User: The target is a DUF336-domain-containing protein from Saccharomycetales.

Target sequence: MSNAFFSYSLEEIDHYESDKIALPHFDSSIAWQIGLYAHKLAQGYDKPMLIDISLSNGQVLFHAPSKNGIVLDNEHWVTRKKNTAFRFGKSSFYMGRKMAMKQMSAEKALFVDSKEYAFHGGSVPIKISGTDQICGALTVSGLAQIDDHLFVLQVLKDTRHSLIK

Starting minibinder: NKKVAKAIVKKARRKLRKKFSKLSKKEFDKKFKPLAEGYKERVEDFSEDGYSAKKILRIIKKGIDAYAAVPVDEEDYY

Structure prediction before any mutation:
């Protein structure tokens, strides 16, 4: 199942990462609920994940490891992944697939420093339904990139369903 | 949309068999099975969202072609 997402076109990725996971509203209270839910869901995984929810202005609203075993390198991955989501308004997976399809390094194609940006799955913009506004991002590090990414998408999808009901 | 899904899976098998030419037939079939299921699911999802058969073919086939062009083993990073 994880390999199937690598076969998606950019238009297909965007289809599943836009309205399908957009939230009707978002604030620090909702961010805390998302973070607690993500932390609970992560207990079903053997490996630890670092979970971050940040506003696009850089303010951190939730930041916690799911269990013991997170190291400082995970912090660097989270920062680099969310920098990509904030700068380009697309998930770190979408941008990674875009670079792979161009067969160019992100540094060459986008004039970015790879020390500051990661083009790997696991960071998804948090969007408000009916707008182009990106309020923040949900980011994880600790699994393989596709599993990090699918985890984030599942959390946002479940949160949307909860808030619309 | 059974006809659309069948056409997509046939194209994907042909293109991706060539991409993964170093895999044995059995190894490829194991790798391809979840991809084929994913293509069928997406055809259904797009159909339910009101996409025409022509549009569904276009956007999914574009993904097949793009994936086929990407070198093997770039997808395994965390």
């Amino acid at each position: 199942m994880s390999n199937a997402f690598f076969s998606y076109s950019l238009e297909e990725i965007d289809h599943y990462e836009s309205d399908k996971i957009a939230l009707p509203h978002f604030d620090s209270s909702i961010a805390w609920q998302i973070g607690l839910y993500a932390h609970k869901l992560a207990q079903g995984y053997d490996k630890p994940m670092l979970i971050d929810i940040s506003l696009s202005n850089g303010q951190v609203l939730f930041h916690a490891p799911s269990k013991n075993g997170i190291v400082l390198d995970n912090e660097h991955w989270v920062t680099r992944k969310k920098n990509t989501a904030f700068r380009f308004g697309k998930s770190s997976f979408y941008m990674g697939r875009k670079m792979a399809m161009k067969q160019m390094s992100a540094e060459k194609a986008l004039f970015v420093d790879s020390k500051e940006y990661a083009f790997h799955g696991g960071s998804v913009p948090i969007k408000i339904s009916g707008t182009d506004q990106i309020c923040g991002a949900l980011t994880v590090s600790g699994l393989a990139q596709i599993d990090d990414h699918l985890f984030v998408l599942q959390v946002l999808k479940d949160t949307r369903h909860s808030l619309i009901k | 949309n059974k006809k659309v899904a069948k056409a997509i899976v046939k194209k994907a098998r042909r293109k991706l068999r060539k991409k993964f030419s170093k895999l044995s037939k059995k190894e490829f079939d194991k790798k391809f099975k979840p991809l084929a299921e994913g293509y069928k699911e997406r055809v259904e999802d797009f159909s339910e969202d009101g996409y025409s058969a022509k549009k569904i073919l276009r956007i999914i086939k574009k993904g097949i072609d793009a994936y086929a062009a990407v070198p093997v083993d770039e997808e395994d990073y965390y």

All structures and binding outcomes here are computed, and none has been checked by experiment.

The first round swaps F46G and Y77A into the binder. What happens?

Model: Binder Phe46, on helix 2, rests against target Glu12 and His15, while Tyr77, in the binder's tail, grazes target His120 and Gln145. Predicted affinity falls sharply, and no reliable pose emerges. Removing both rings probably costs packing, and glycine may loosen the helix.

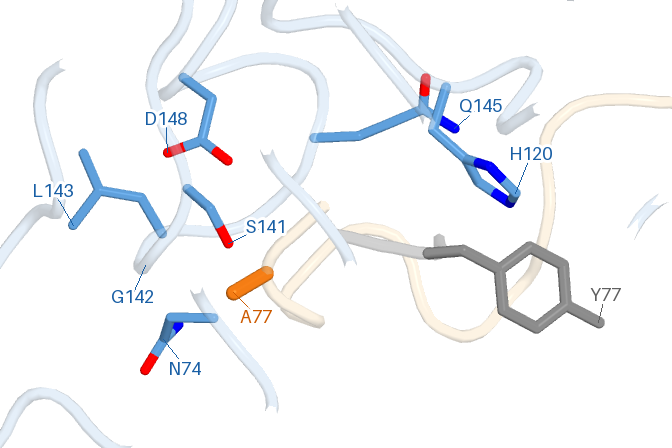
Y77A near target His120 and Gln145, laid onto the earlier pose, with the old side chain gray, the new one orange and target residues blue. These views use one predicted model apiece and draw its polar contacts as dashes; the discussion ignores those that don't recur across predictions.

User: What about L35D with E75D?

Model: Leu35, on helix 2, lies against target Ala4. Glu75, in the tail, touches target Phe6 and forms a salt bridge with Arg97. The pair is predicted to bind far more weakly. Asp35 hydrogen-bonds to Ala4's backbone, Asp75 has no stable partner, and binder Arg58 loses its salt bridge to target Glu11. A charge may suit Leu35's nonpolar spot poorly.

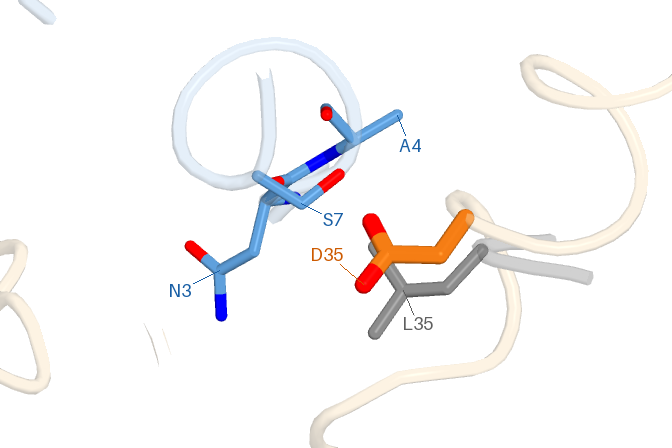
L35D beside target Asn3, Ala4 and Ser7.

User: And Y39F with Y78F?

Model: Tyr39, on helix 2, brushes target Ser7, and the terminal Tyr78 leans on target Trp77. Predicted affinity is essentially unchanged, so the starting sequence remains the working design. Phe39 packs against Ser7, and Phe78 against Trp77, His120 and Gln145. Keeping the rings seems sufficient in this setting.

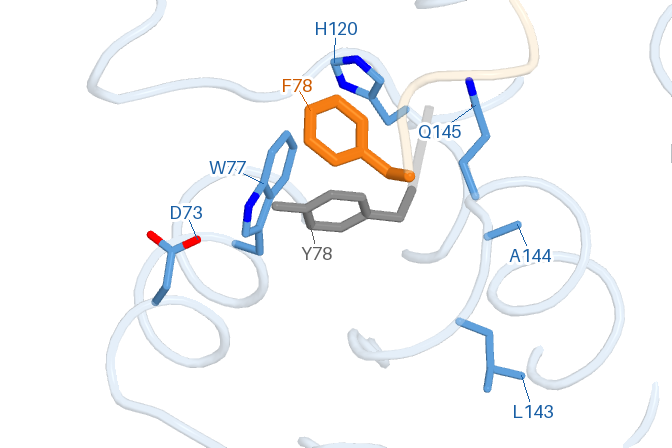
Y78F near target Trp77, His120 and Gln145.

User: How do F46Q and D49G fare?

Model: Phe46 covers target Glu12 and His15. Asp49, a turn along, hydrogen-bonds to His15 and pairs with target Lys20. The calculation strongly disfavors these swaps. Gln46 hydrogen-bonds to Glu12, but Gly49 holds nothing. Losing both the ring and the acid likely weakens the hold around His15.

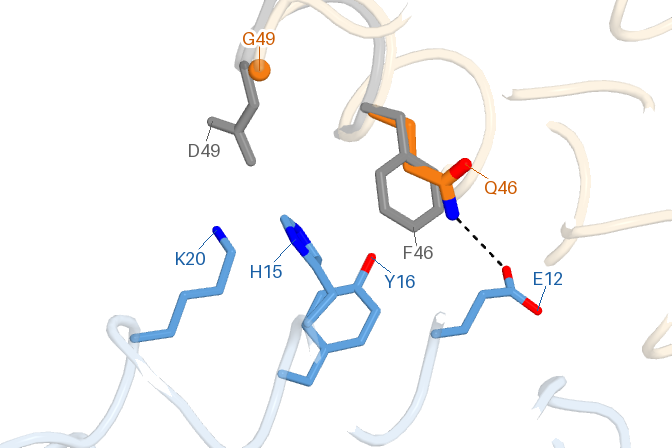
F46Q and D49G facing target Glu12, His15, Tyr16 and Lys20.

User: Next come I60V and E75K.

Model: Ile60, on helix 3, just reaches target Glu12, and Glu75 contacts target Phe6 and Arg97. Predicted affinity rises, and this becomes the working design. Val60 packs against Glu12, while Lys75 has no lasting contact. Binder Val72 now meets Phe6, and Tyr78 makes a backbone hydrogen bond with target Ser141. The Arg97 salt bridge appears dispensable, perhaps because the tail settles better without it.

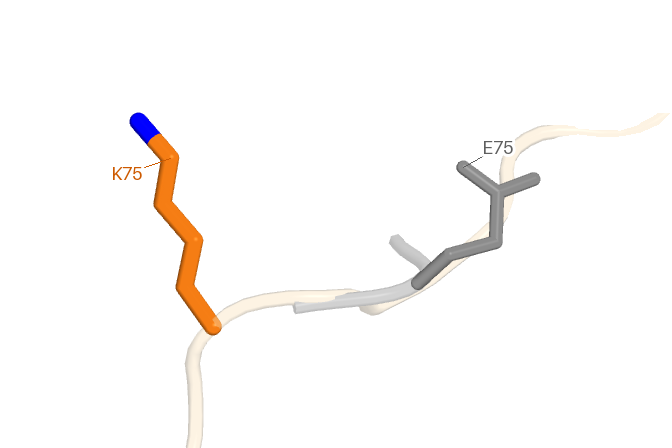
E75K, with the old binder laid onto the new pose and no target residue close enough to draw.

User: What do F46Q and I59H do to that design?

Model: Phe46 sits on target Glu12 and His15. Ile59, on helix 3, packs against target Glu11 and Glu12 and has a backbone hydrogen bond with Ser9. The predicted effect is strongly negative. Gln46 hydrogen-bonds to Glu12 and His59 keeps Ile59's partners, but binder Arg42 stops packing on Glu12 and Tyr16. Every swap of Phe46 has accompanied a large drop, suggesting its ring matters, though none isolates it.

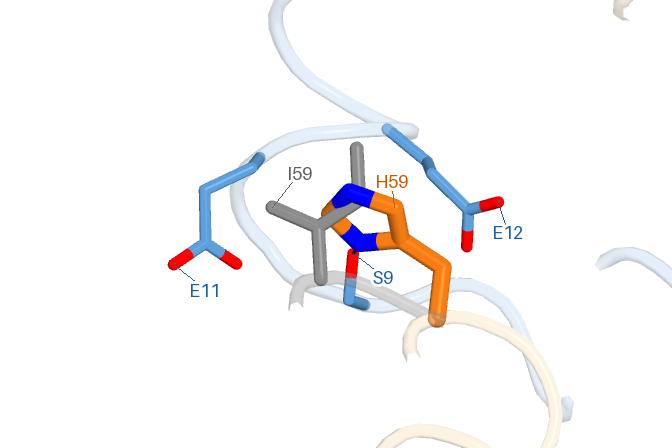
I59H beside target Ser9, Glu11 and Glu12.

User: What about D45H with Y78Q?

Model: Asp45, on helix 2, hydrogen-bonds to target Tyr16. Tyr78 now nestles against target Trp77, His120 and Gln145, with backbone hydrogen bonds to Lys81 and Ser141 through Leu143. These swaps are expected to hurt badly. His45 bonds to His15 and rests on Tyr16. Gln78 still touches Trp77 and His120 but loses the backbone bonds, so the tail may be less firmly anchored.

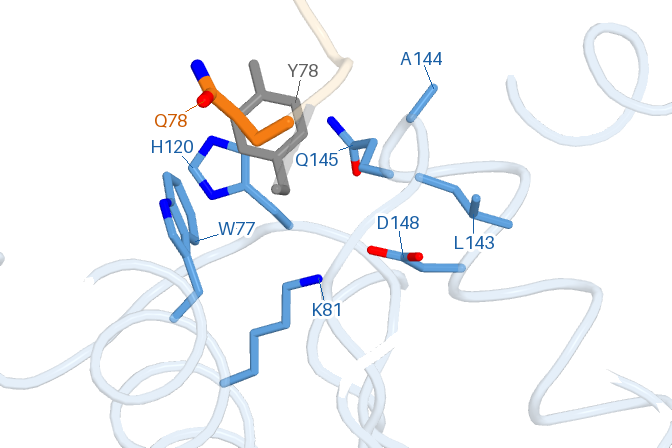
Y78Q near target Trp77, Lys81, His120 and Gln145.

User: And K55N with E74Y?

Model: Lys55, on helix 3, has no regular target partner, and Glu74, in the tail, skims target Phe6 and Ala144. Predicted affinity falls steeply. Asn55 stays unengaged. Tyr74 packs on Phe6, while binder Val72 leaves Phe6 and Val70 leaves target Ala100. The new ring may displace its neighbors.

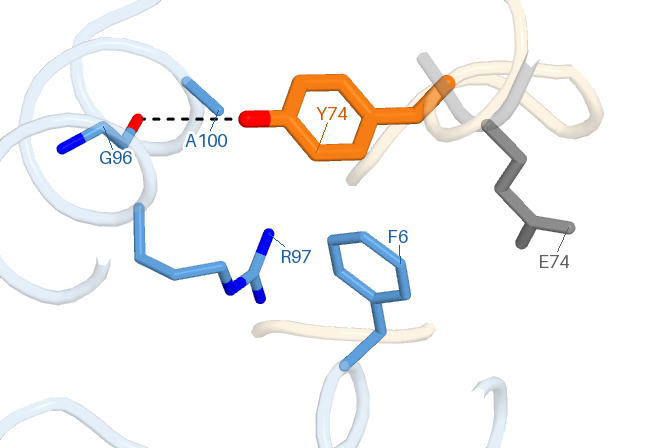
E74Y near target Phe6, Arg97 and Ala100, with the old binder laid onto the new pose.

User: What does Y78F do alone?

Model: Tyr78 holds its site by target Trp77, His120 and Gln145, along with its backbone bonds. The variant is predicted to bind more weakly. The pose shifts, leaving Phe78 only a backbone hydrogen bond with target Asn3. Tyrosine seems to suit the seated tail better, although the listed backbone bonds don't explain why its hydroxyl would matter. The earlier tolerance came in a different background, alongside Y39F.

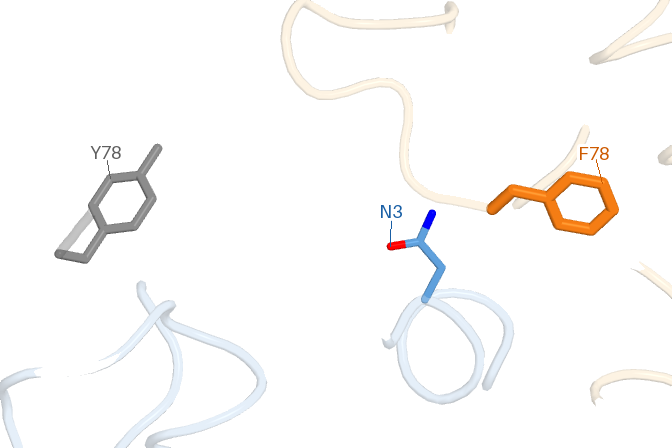
Y78F near target Asn3, with the old binder laid onto the new pose.

User: How about V70S and V72L?

Model: In the binder's tail, Val70 touches target Ala100 and Val72 touches target Phe6. The calculation disfavors the pair. Ser70 gives up that packing and makes a backbone hydrogen bond with target Arg97, while Leu72 reaches Phe6 and Arg97. The lost nonpolar contact with Ala100 could be the cost.

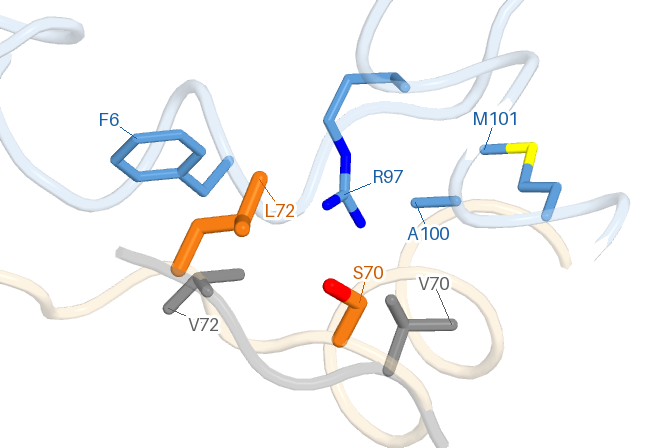
V70S and V72L near target Phe6, Arg97, Ala100 and Met101.

User: Next are A66V and Y77V.

Model: Ala66, on helix 3, meets target Met101, and binder Tyr77 now lies against target Lys47 and Leu143. The predicted effect is negative. Val66 keeps Met101, while Val77 touches Gly142 and Leu143 but misses Lys47. Shorter reach at 77 could contribute, as could valine's poorer fit to a helix at 66.

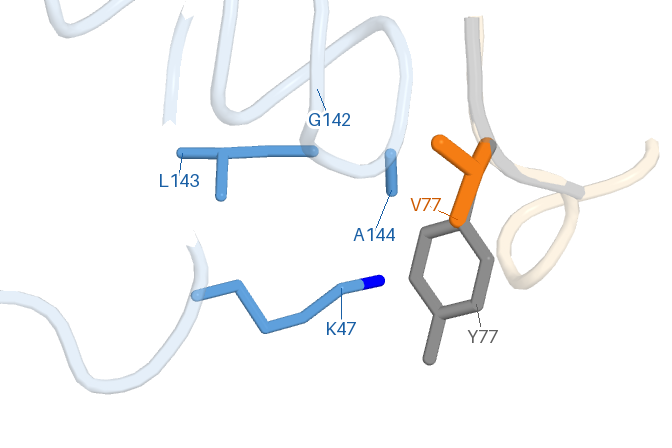
Y77V near target Lys47, Gly142 and Leu143.

User: What if V60I restores the original residue?

Model: Val60 packs against target Glu12. The swap is predicted to bind more tightly and is carried forward. Ile60 touches the same residue, so the contacts don't explain the gain. The working design now differs from the start only by E75K, which points to that swap as the source of the earlier improvement.

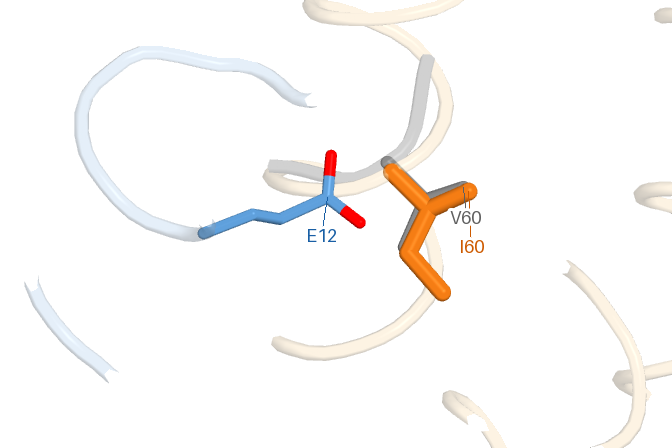
V60I beside target Glu12.

User: And Y39L with A66W?

Model: Tyr39 lightly touches target Ser7, and Ala66 sits against target Met101. Predicted affinity falls. Leu39 loses touch with the target, Trp66 gains no partner beyond Met101, and binder Arg42 packs less against Glu12 and Tyr16. Both enlargements at 66 accompany declines, hinting at limited room, though neither comes alone.

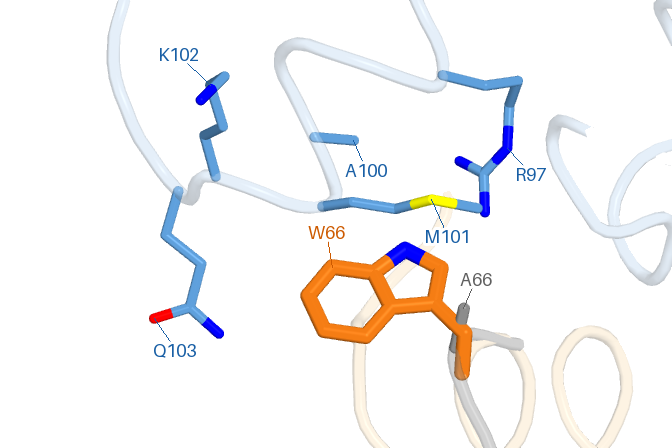
A66W near target Arg97, Ala100 and Met101.

User: What about G38S with K75Q?

Model: Neither Gly38, on helix 2, nor Lys75 contacts the target consistently. The calculation favors the pair, and both swaps join the working design. Ser38 just brushes target Ala4 and Tyr8, while Gln75 remains free. Replacing glycine might steady the helix, but the contacts say little, and neither swap can take sole credit.

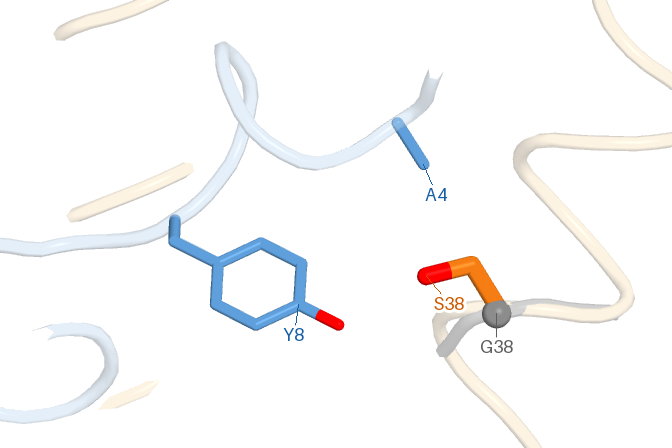
G38S beside target Ala4 and Tyr8.

User: How do G63A and Y78Q fare?

Model: Gly63, on helix 3, skirts target Ser7, Tyr8, Ser9 and Glu12, and Tyr78 occupies its site by target Trp77. The swaps are expected to hurt. The pose moves: Ala63 presses on Ser9, binder Ile59 loses its backbone bond there, and Gln78 only grazes target Ala144 and Gln145. Crowding by the added methyl and loss of the tail's anchor are both plausible causes.

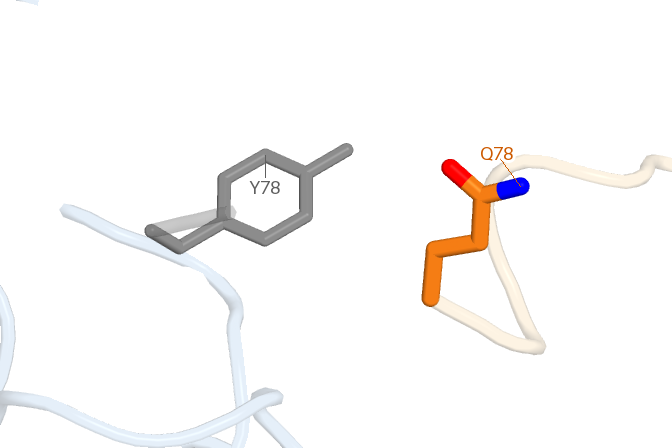
Y78Q, with the old binder laid onto the new pose and no target residue close enough to draw.

User: And I60K with E74K?

Model: Ile60 makes slight contact with target Glu12, and Glu74 now packs on target Phe6. The variant is predicted to bind much more weakly. Lys60 gains a salt bridge to Glu12, but Lys74 has no steady partner, and binder Val70, Val72 and Tyr77 all lose contacts. The new ion pair apparently cannot offset a loosened tail.

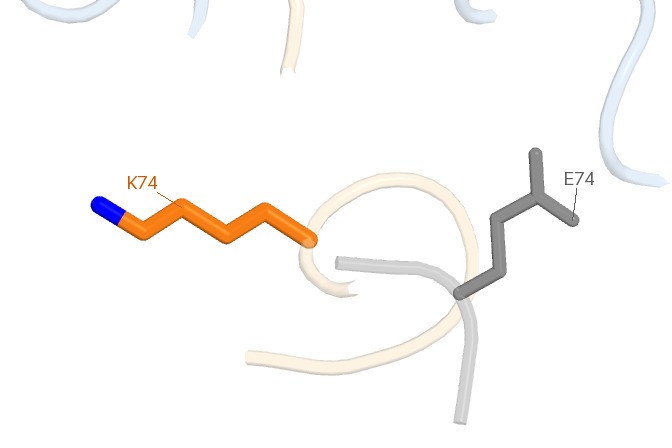
E74K, with the old binder laid onto the new pose and no target residue close enough to draw.

User: What does Y39D do alone?

Model: Tyr39 has only a glancing contact with target Ser7. Predicted affinity falls drastically, and no dependable pose remains. So slight a contact cannot explain that. The ring may support the binder's own fold, a role phenylalanine could fill but a small, charged aspartate could not.

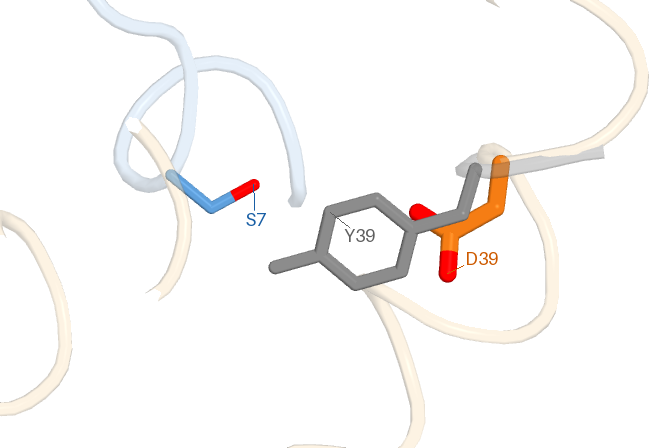
Y39D near target Ser7.

User: What about D76E with Y77F?

Model: Binder Asp76 skims target Leu143, Ala144 and Gln145, while Tyr77 packs on target Lys47, Leu143 and Ala144. Predicted affinity holds about level, and the working design stays. Glu76 makes a backbone-to-backbone hydrogen bond with Ala144, while Phe77 touches Tyr77's partners more lightly. Small gains and losses may cancel.

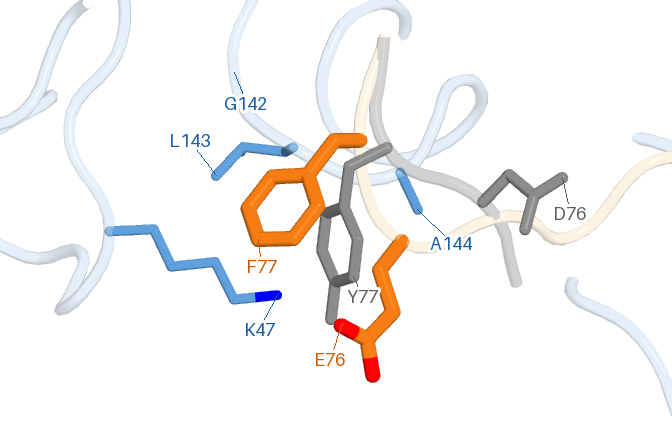
D76E and Y77F near target Lys47, Leu143 and Ala144.

User: Which design is best overall, and what does this target want?

Model: The best carries G38S and E75Q relative to the start. It is predicted to bind far more tightly, with a confidently modelled interface.

Final sequence: NKKVAKAIVKKARRKLRKKFSKLSKKEFDKKFKPLAESYKERVEDFSEDGYSAKKILRIIKKGIDAYAAVPVDEQDYY

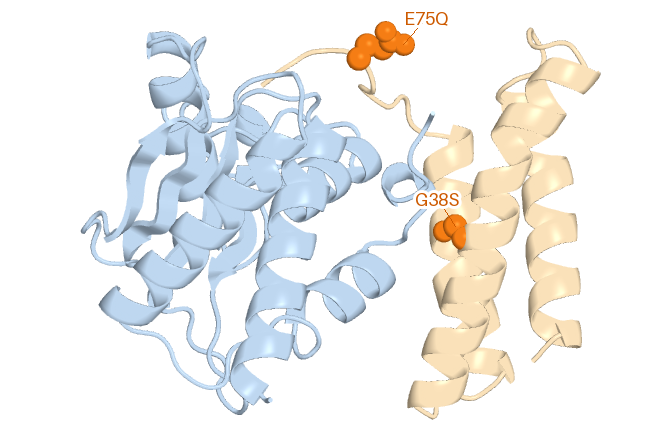
The final complex, with the target pale blue, the binder pale orange and the changed side chains as orange spheres.

Along the target's N-terminal stretch, the predictions favor keeping a mixed binder surface: nonpolar Leu35 on Ala4, aromatic Phe46 on Glu12 and His15, and Tyr51 on His15. Binder Arg42, Asp49 and Arg58 supply complementary charges for target Glu12, Lys20 and Glu11, while Asp45 bonds to target Tyr16 and Ile59 packs against the glutamates.

Further along the binder, they favor small residues at 63 and 66, isoleucine over valine at 60, Val70 on target Ala100, and Val72 and Glu74 on target Phe6. The tail does best with a ring at 77 by target Leu143, and Tyr78 against target Trp77, its backbone bonded to Ser141 through Leu143. Position 75 needs no salt bridge and fares well with lysine or glutamine.

The predictions argue against an acid at 39, stripping the rings from 46 or 78, and trading established packing for a new polar contact. Most of these preferences come from paired swaps, so they are firmest at 39, 60, 75 and 78, where a single change can be compared.